Scientist: The target is a conjugal transfer nickase/helicase domain-containing protein from Enterobacterales, possibly just one domain of it: MRPGEAFWQWLVTGCRSGSLIPNKPDGRIHLVAGYVFLRAPGIFHQYLTETNVPGEDKARLQKAFERLGHHRQDNGTMYTCQLYQNEQREGRFQKLSGYLVLASKIFKGDNNPGDNPLLIVI

The starting nanobody is: QVQLVESGGGLVQAGGSLRLSCAASGATFSISAMTWFRQAPGKEREFVAAVNWGGFITTYLPSVKGRFTISRDNAKNTVYLQMSSLKPEDTAVYYCGGGDSDSNFARESWKYWGQGTQVTVSS

In silico complex, binder last:
Amino acid sequence: MRPGEAFWQWLVTGCRSGSLIPNKPDGRIHLVAGYVFLRAPGIFHQYLTETNVPGEDKARLQKAFERLGHHRQDNGTMYTCQLYQNEQREGRFQKLSGYLVLASKIFKGDNNPGDNPLLIVI
Amino acid sequence: QVQLVESGGGLVQAGGSLRLSCAASGATFSISAMTWFRQAPGKEREFVAAVNWGGFITTYLPSVKGRFTISRDNAKNTVYLQMSSLKPEDTAVYYCGGGDSDSNFARESWKYWGQGTQVTVSS
């Protein structure tokens, strides 16, 4: 299986099975506005750590993922989110870069945890 | 350097509709996302809605989703909040806000703010 496809399968399988849990404060996977936001480069580091694939380069894996074309590309390749410390979405935030993928490409039907109330896409 | 001016508030009966406008002027290129917050007397400001820089990705407070629609006209440097099915609980001063595009770690999440426009929903 090609590296990008292996990563994608890991992501989809993990989200559907519950081994990957979205919306954790330090997590790399978040739901927002009908999308799954994949924090980069961290999501690729997480995959490589969890699957122990020797010799895989994070940058090459990230490019291999981009070549699959699952992510939204109508305004460039990546999006920026602001992750707040509270649901008021005011005050301090962490600026995150990553990919937006339609939630329907990862979750079946309505079986997803719902939006992270700490996020704004900018 | 950026000024935001809200308009469109007023008194409306429950179940009614209002459209709020927020005109941006000055160095508008520094604005990333636009937002509406609201503040009722004696309460902290509450997030209502946001729209990203491109105008395509919108986020809502759960209690207003389906009733309120945020939109953005970049040609006019204006953001709108179309409010429908208004409830007395929506009574507040509504503030338009704009994000700072240049910070990796914010000191101020929404750098630019308008003066607010009053919305009063009578039962």

Where does it sit?

Colleague: Every structure and binding effect here is computed, and none is measured. Numbering runs sequentially along each chain, without an antibody scheme. CDR1 and CDR2 lie against target N75, Y79 and the chain's last residues, I120 to I122. CDR3 meets target Y84, F93 and K95. The framework reaches the target's Q88 to E90 loop, with a salt bridge from binder R45 to E90.

Scientist: The first round is G54->P/G99->Q, in the binder's CDR2 and CDR3. Neither glycine has a steady contact. What would you expect this to do to binding?

Colleague: Probably strengthen it. P54 packs against target N75, Q99 hydrogen-bonds to target Q82 and Y84, and the binder's G55 backbone and I57 reach target R72. Proline may stiffen the loop while glutamine supplies polar partners, but their effects aren't separated. Both carry forward into the reference, our best design so far.

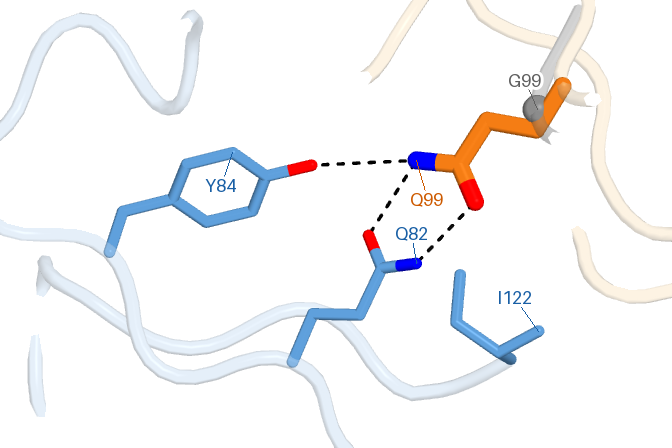
G99->Q beside target Q82, Y84 and I122, with the old side chain gray, the new one orange and target residues blue. Here and below, any dashes link polar atoms that lie close in one sampled model; the text follows the consensus of the predictions, so the two can differ.

Scientist: Imagine the reference with only T58->F. This CDR2 threonine grazes target A33. How would affinity compare?

Colleague: Lower, by prediction. The ring adds no real packing, and hydrogen bonds from binder G55 to target R72 and binder S109 to target Y84 disappear. Its bulk may shift the binder.

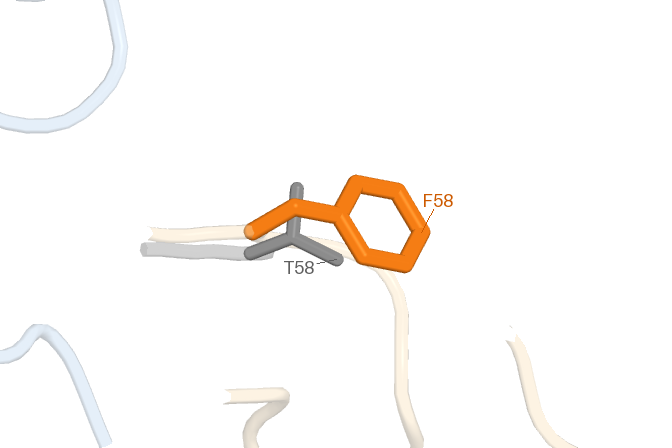
T58->F, with no target residue close enough to be drawn.

Scientist: Next is N52->T/I57->M, in CDR2. N52 packs on target I122 and hydrogen-bonds to its backbone, while I57 rests on target R72, Y79 and V121. Is binding impaired?

Colleague: Yes, severely in the prediction, which yields no reliable pose. Threonine may be too short for that bond, or methionine too flexible for snug packing.

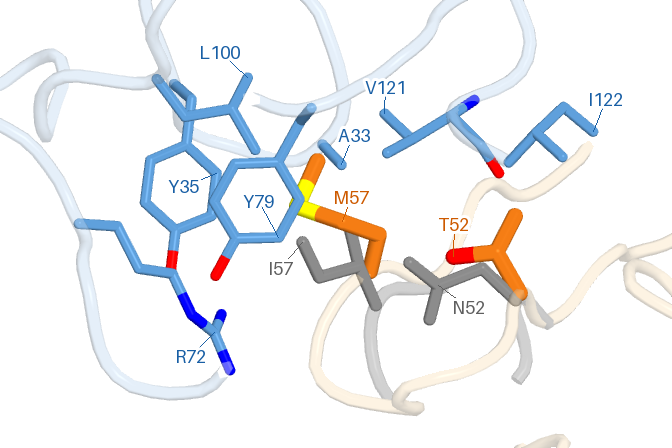
N52->T/I57->M laid onto the earlier pose, near target Y35, R72, Y79, V121 and I122.

Scientist: What do you expect from I57->K/N104->S/S109->P? I57 has those same contacts. In CDR3, N104 brushes target F93 and K95, and S109 packs on target Y84 and F93, hydrogen-bonding to Y84.

Colleague: Probably much weaker binding, with no dependable placement. Lysine brings positive charge toward target R72, and proline removes a hydroxyl and constrains the backbone. Either could hurt, but no edit is isolated.

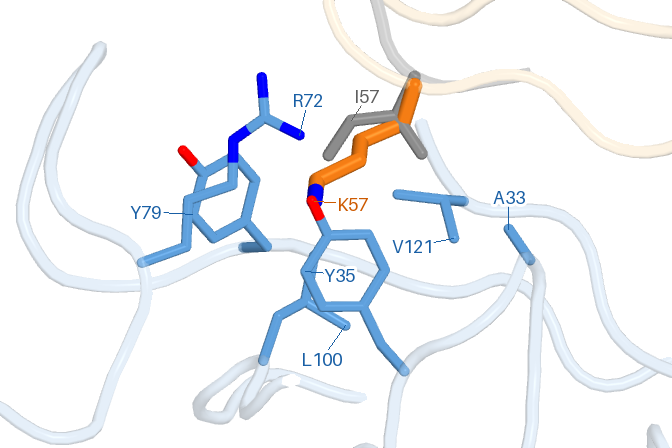
I57->K laid onto the earlier pose, among target A33, Y35, R72, Y79, L100 and V121.

Scientist: Suppose the only difference is N52->D, at the asparagine bonded to target I122's backbone. How does affinity compare?

Colleague: It's predicted to be far lower, and the pose becomes uncertain. Aspartate keeps the shape but replaces a hydrogen-bond donor with negative charge, close to the end of the target chain. That suggests the amide itself matters.

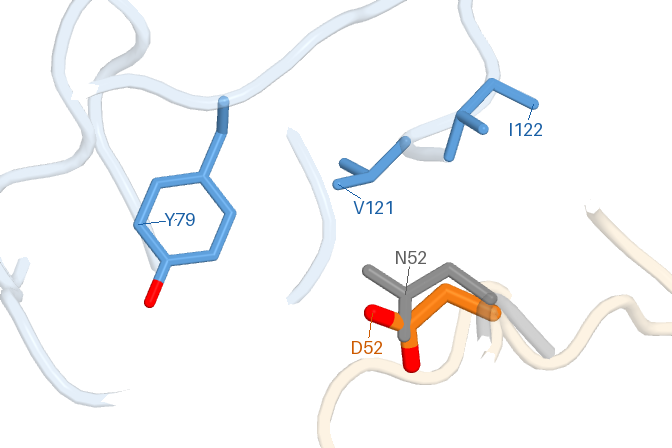
N52->D near target Y79, V121 and I122.

Scientist: Does S109->Y impair binding? That serine lies against target Y84 and F93 and bonds to Y84.

Colleague: Yes, according to the model. Tyrosine instead packs on target G91 and R92 and hydrogen-bonds to R92, and binder G55 loses its bond to target R72. The ring seems too large for serine's niche.

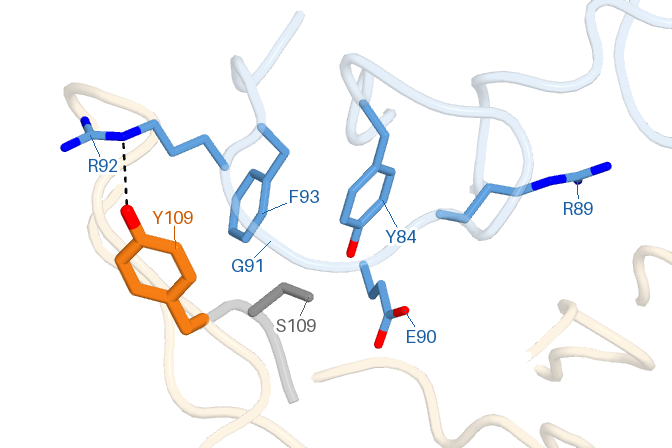
S109->Y beside target Y84, G91, R92 and F93.

Scientist: What should I57->Y/Q99->W/A106->V do? I57 packs on target R72, Y79 and V121, Q99 bonds to target Q82 and Y84, and CDR3's A106 skims target G91 to F93.

Colleague: Probably weaken binding greatly, as no convincing complex emerges. All three side chains grow, so crowding is plausible, though I can't say where.

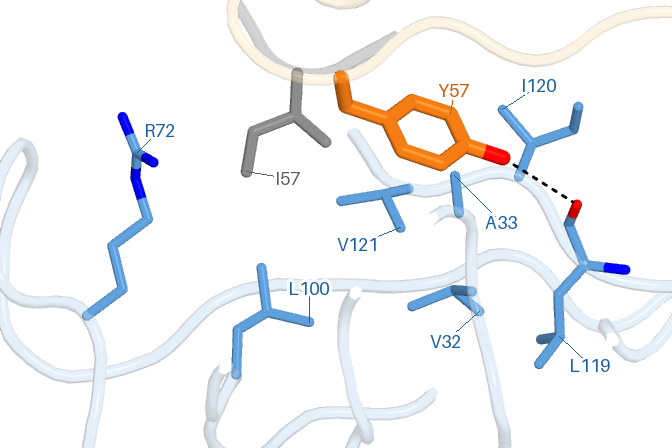
I57->Y near target V32, A33, R72, L100 and V121.

Scientist: Picture the reference with N52->Y/Q99->L. N52 bonds to target I122, and Q99 to target Q82 and Y84. How would affinity compare?

Colleague: Computed affinity is far lower, without a trustworthy pose. Both amides go at once. The aspartate result makes position 52 a suspect, but leucine's share is unknown.

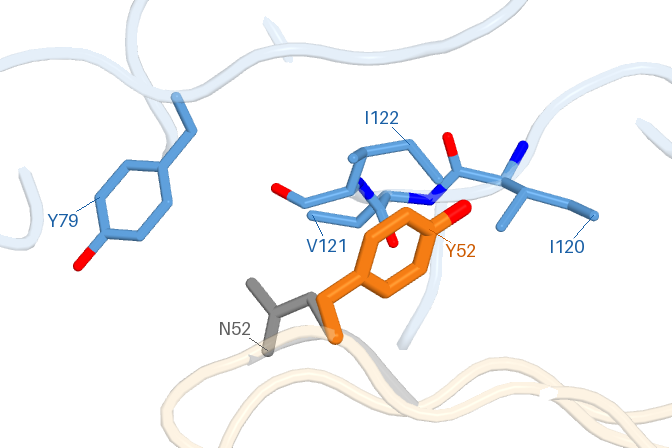
N52->Y laid onto the earlier pose, near target Y79 and I120 to I122.

Scientist: In CDR3, R107 sits near the like-charged target R92, and S109 contacts target Y84 and F93. Is binding impaired by R107->F/S109->N?

Colleague: Yes, it's predicted to suffer badly. F107 hardly reaches target G91, but N109 keeps serine's contacts, adds target E90 and bonds to the backbone of target R89 and G91. Binder I57 trades target Y79 for Y35 and L100, and binder G55 loses its bond to target R72. These contacts don't explain so large a drop.

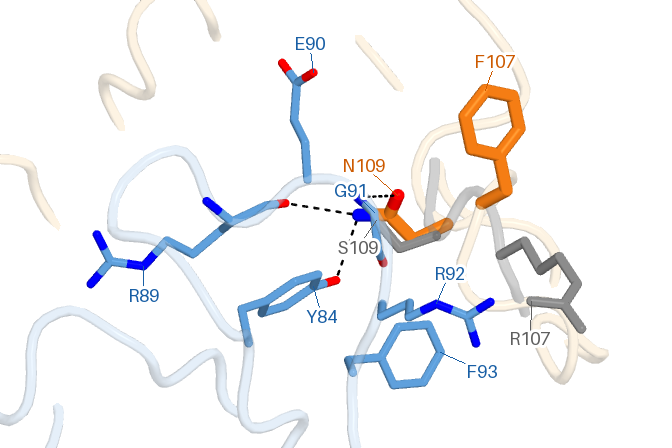
R107->F/S109->N beside target Y84 and R89 to F93.

Scientist: What would you expect of G55->Q/N104->K/E108->R? G55's backbone bonds to target R72, N104 grazes target F93 and K95, and CDR3's E108 grazes target G91.

Colleague: Probably far weaker binding, with the placement unresolved. CDR3 gains positive charge near target R92 and K95, and CDR2 loses a glycine's backbone freedom. Either might be responsible.

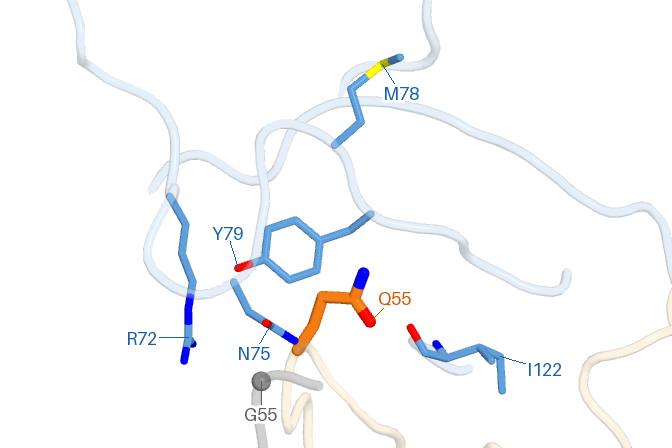
G55->Q laid onto the earlier pose, near target R72, N75, M78 and Y79.

Scientist: Imagine Q99->Y alone, replacing the glutamine that bonds to target Q82 and Y84. How would affinity compare?

Colleague: Higher than the reference, as modelled. Tyrosine packs on target F93 and I122. Binder F56 gains target Y35 and R72, and binder N52 gains target V121, while binder G55 and I57 leave R72 and binder E44 loses its bond to target Q88. The new packing apparently outweighs the lost hydrogen bonds. Y99 carries forward.

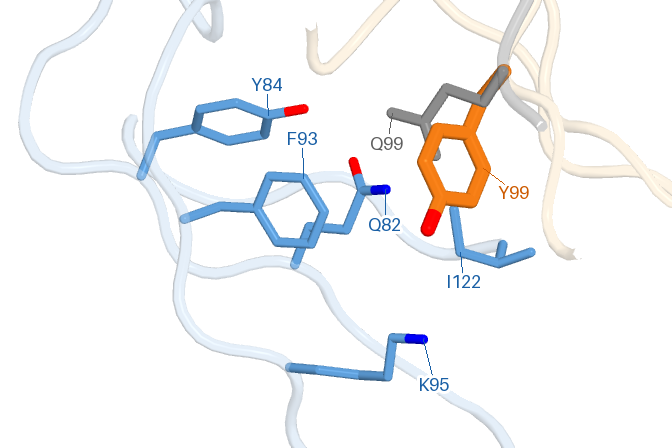
Q99->Y among target Q82, Y84, F93, K95 and I122.

Scientist: P54 now just brushes target I122, and Y99 packs on target F93 and I122. Does P54->H/Y99->R impair binding?

Colleague: Yes, heavily by prediction, and no firm pose remains. Arginine puts charge against nonpolar side chains and near target K95, though losing proline's rigidity could also matter.

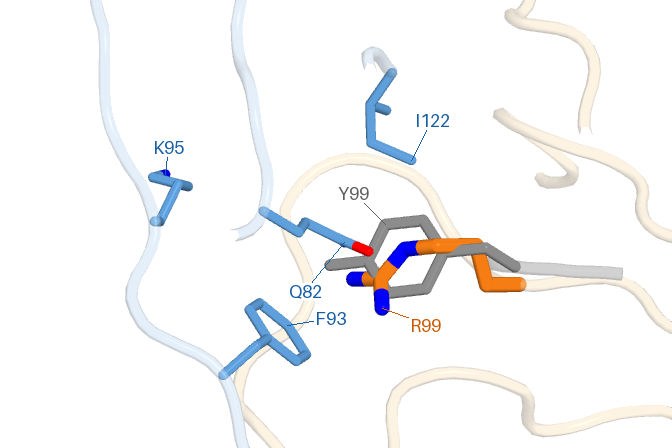
Y99->R near target Q82, F93, K95 and I122.

Scientist: What do you expect from W53->G/Y99->Q/F105->G? CDR2's W53 lightly touches target N75 and I122, Y99 packs on target F93 and I122, and CDR3's F105 has no steady contact.

Colleague: Probably stronger binding. Q99 regains its bonds to target Q82 and Y84, while G53 only grazes target I122 and G105 target F93. Glutamine fared worse than tyrosine before, so removing the two underused rings may be what helps, perhaps by letting the loops settle. Neither removal is tested alone. All three edits enter the reference.

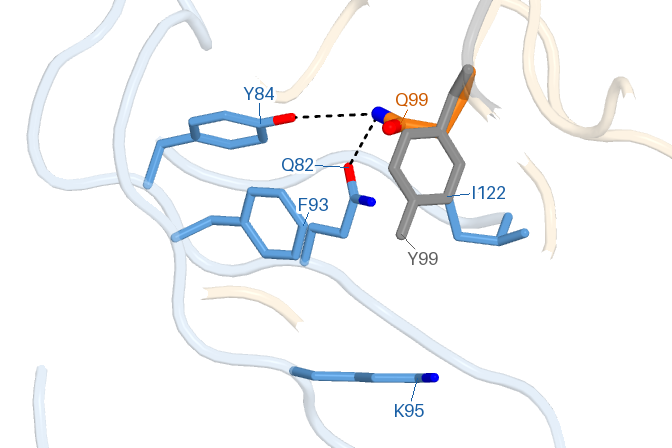
Y99->Q among target Q82, Y84, F93, K95 and I122.

Scientist: Consider A33->G/P54->N/F56->L. The binder's A33, in CDR1, packs on target I122, P54 skims target N75 and I122, and CDR2's F56 lies against target Y35, R72, Y79 and L100. How would affinity compare?

Colleague: It's expected to be lower. G33 scarcely reaches target I122, N54 brushes target D74 and N75, and L56 leaves the ring's patch for target D74. Binder F47 also loses target Q88. Small gains elsewhere, such as binder A50 on target I120, don't seem to repay the lost packing, though the blame can't be divided.

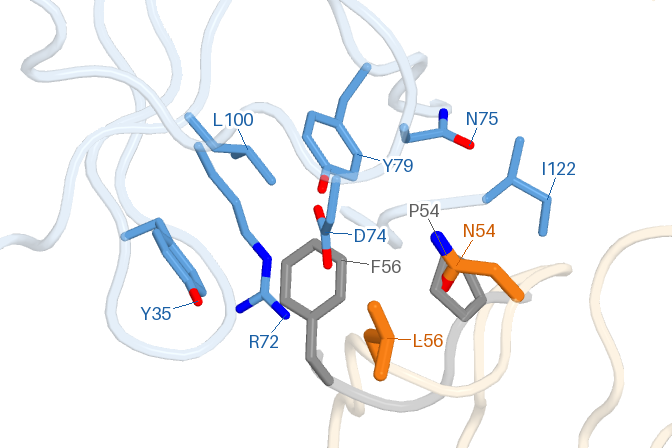
P54->N/F56->L near target Y35, R72, D74, N75, Y79 and L100.

Scientist: I57 now packs on target A33, Y35, L100 and V121. Is binding impaired by I57->D?

Colleague: Yes, drastically in the prediction, with no credible pose. Burying a carboxylate in this hydrophobic patch would cost both hydration and packing.

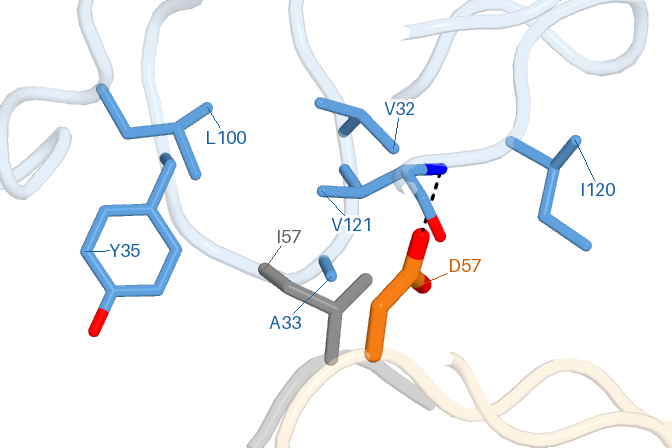
I57->D among target V32, A33, Y35, L100, I120 and V121.

Scientist: Which design is best overall?

Colleague: The one with W53->G/G54->P/G99->Q/F105->G relative to the start. It is predicted to bind far better, with a confidently modelled interface: QVQLVESGGGLVQAGGSLRLSCAASGATFSISAMTWFRQAPGKEREFVAAVNGPGFITTYLPSVKGRFTISRDNAKNTVYLQMSSLKPEDTAVYYCGGQDSDSNGARESWKYWGQGTQVTVSS

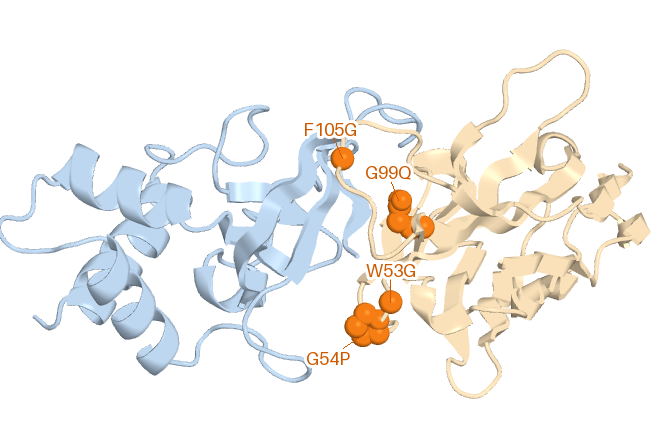
The final complex, target pale blue and binder pale orange, with side chains that differ from the start as orange spheres.

Scientist: So what does this target want from a binder?

Colleague: The predictions favor hydrophobic packing in CDR2, with binder I57 on target A33, Y35, L100 and V121, and aromatic F56 beside it. They favor binder N52's neutral amide near target I122 and a small serine at binder 109 against target Y84 and F93. Binder 99 can use glutamine to bond with target Q82 and Y84, or tyrosine to pack on F93 and I122. Glycines at binder 53 and 105 and proline at 54 are favored only as parts of combined edits.

Binder F37, R45, F47 and W110 hold the target's Q88 to E90 loop and I120, and binder S103 bonds to target K95, though none of these is varied. The clearest things to avoid are aspartate at binder 52 or 57, phenylalanine at 58 and tyrosine at 109. Added positive charge at 57, 99, 104 or 108 also looks unfavorable, but is seen only alongside other edits.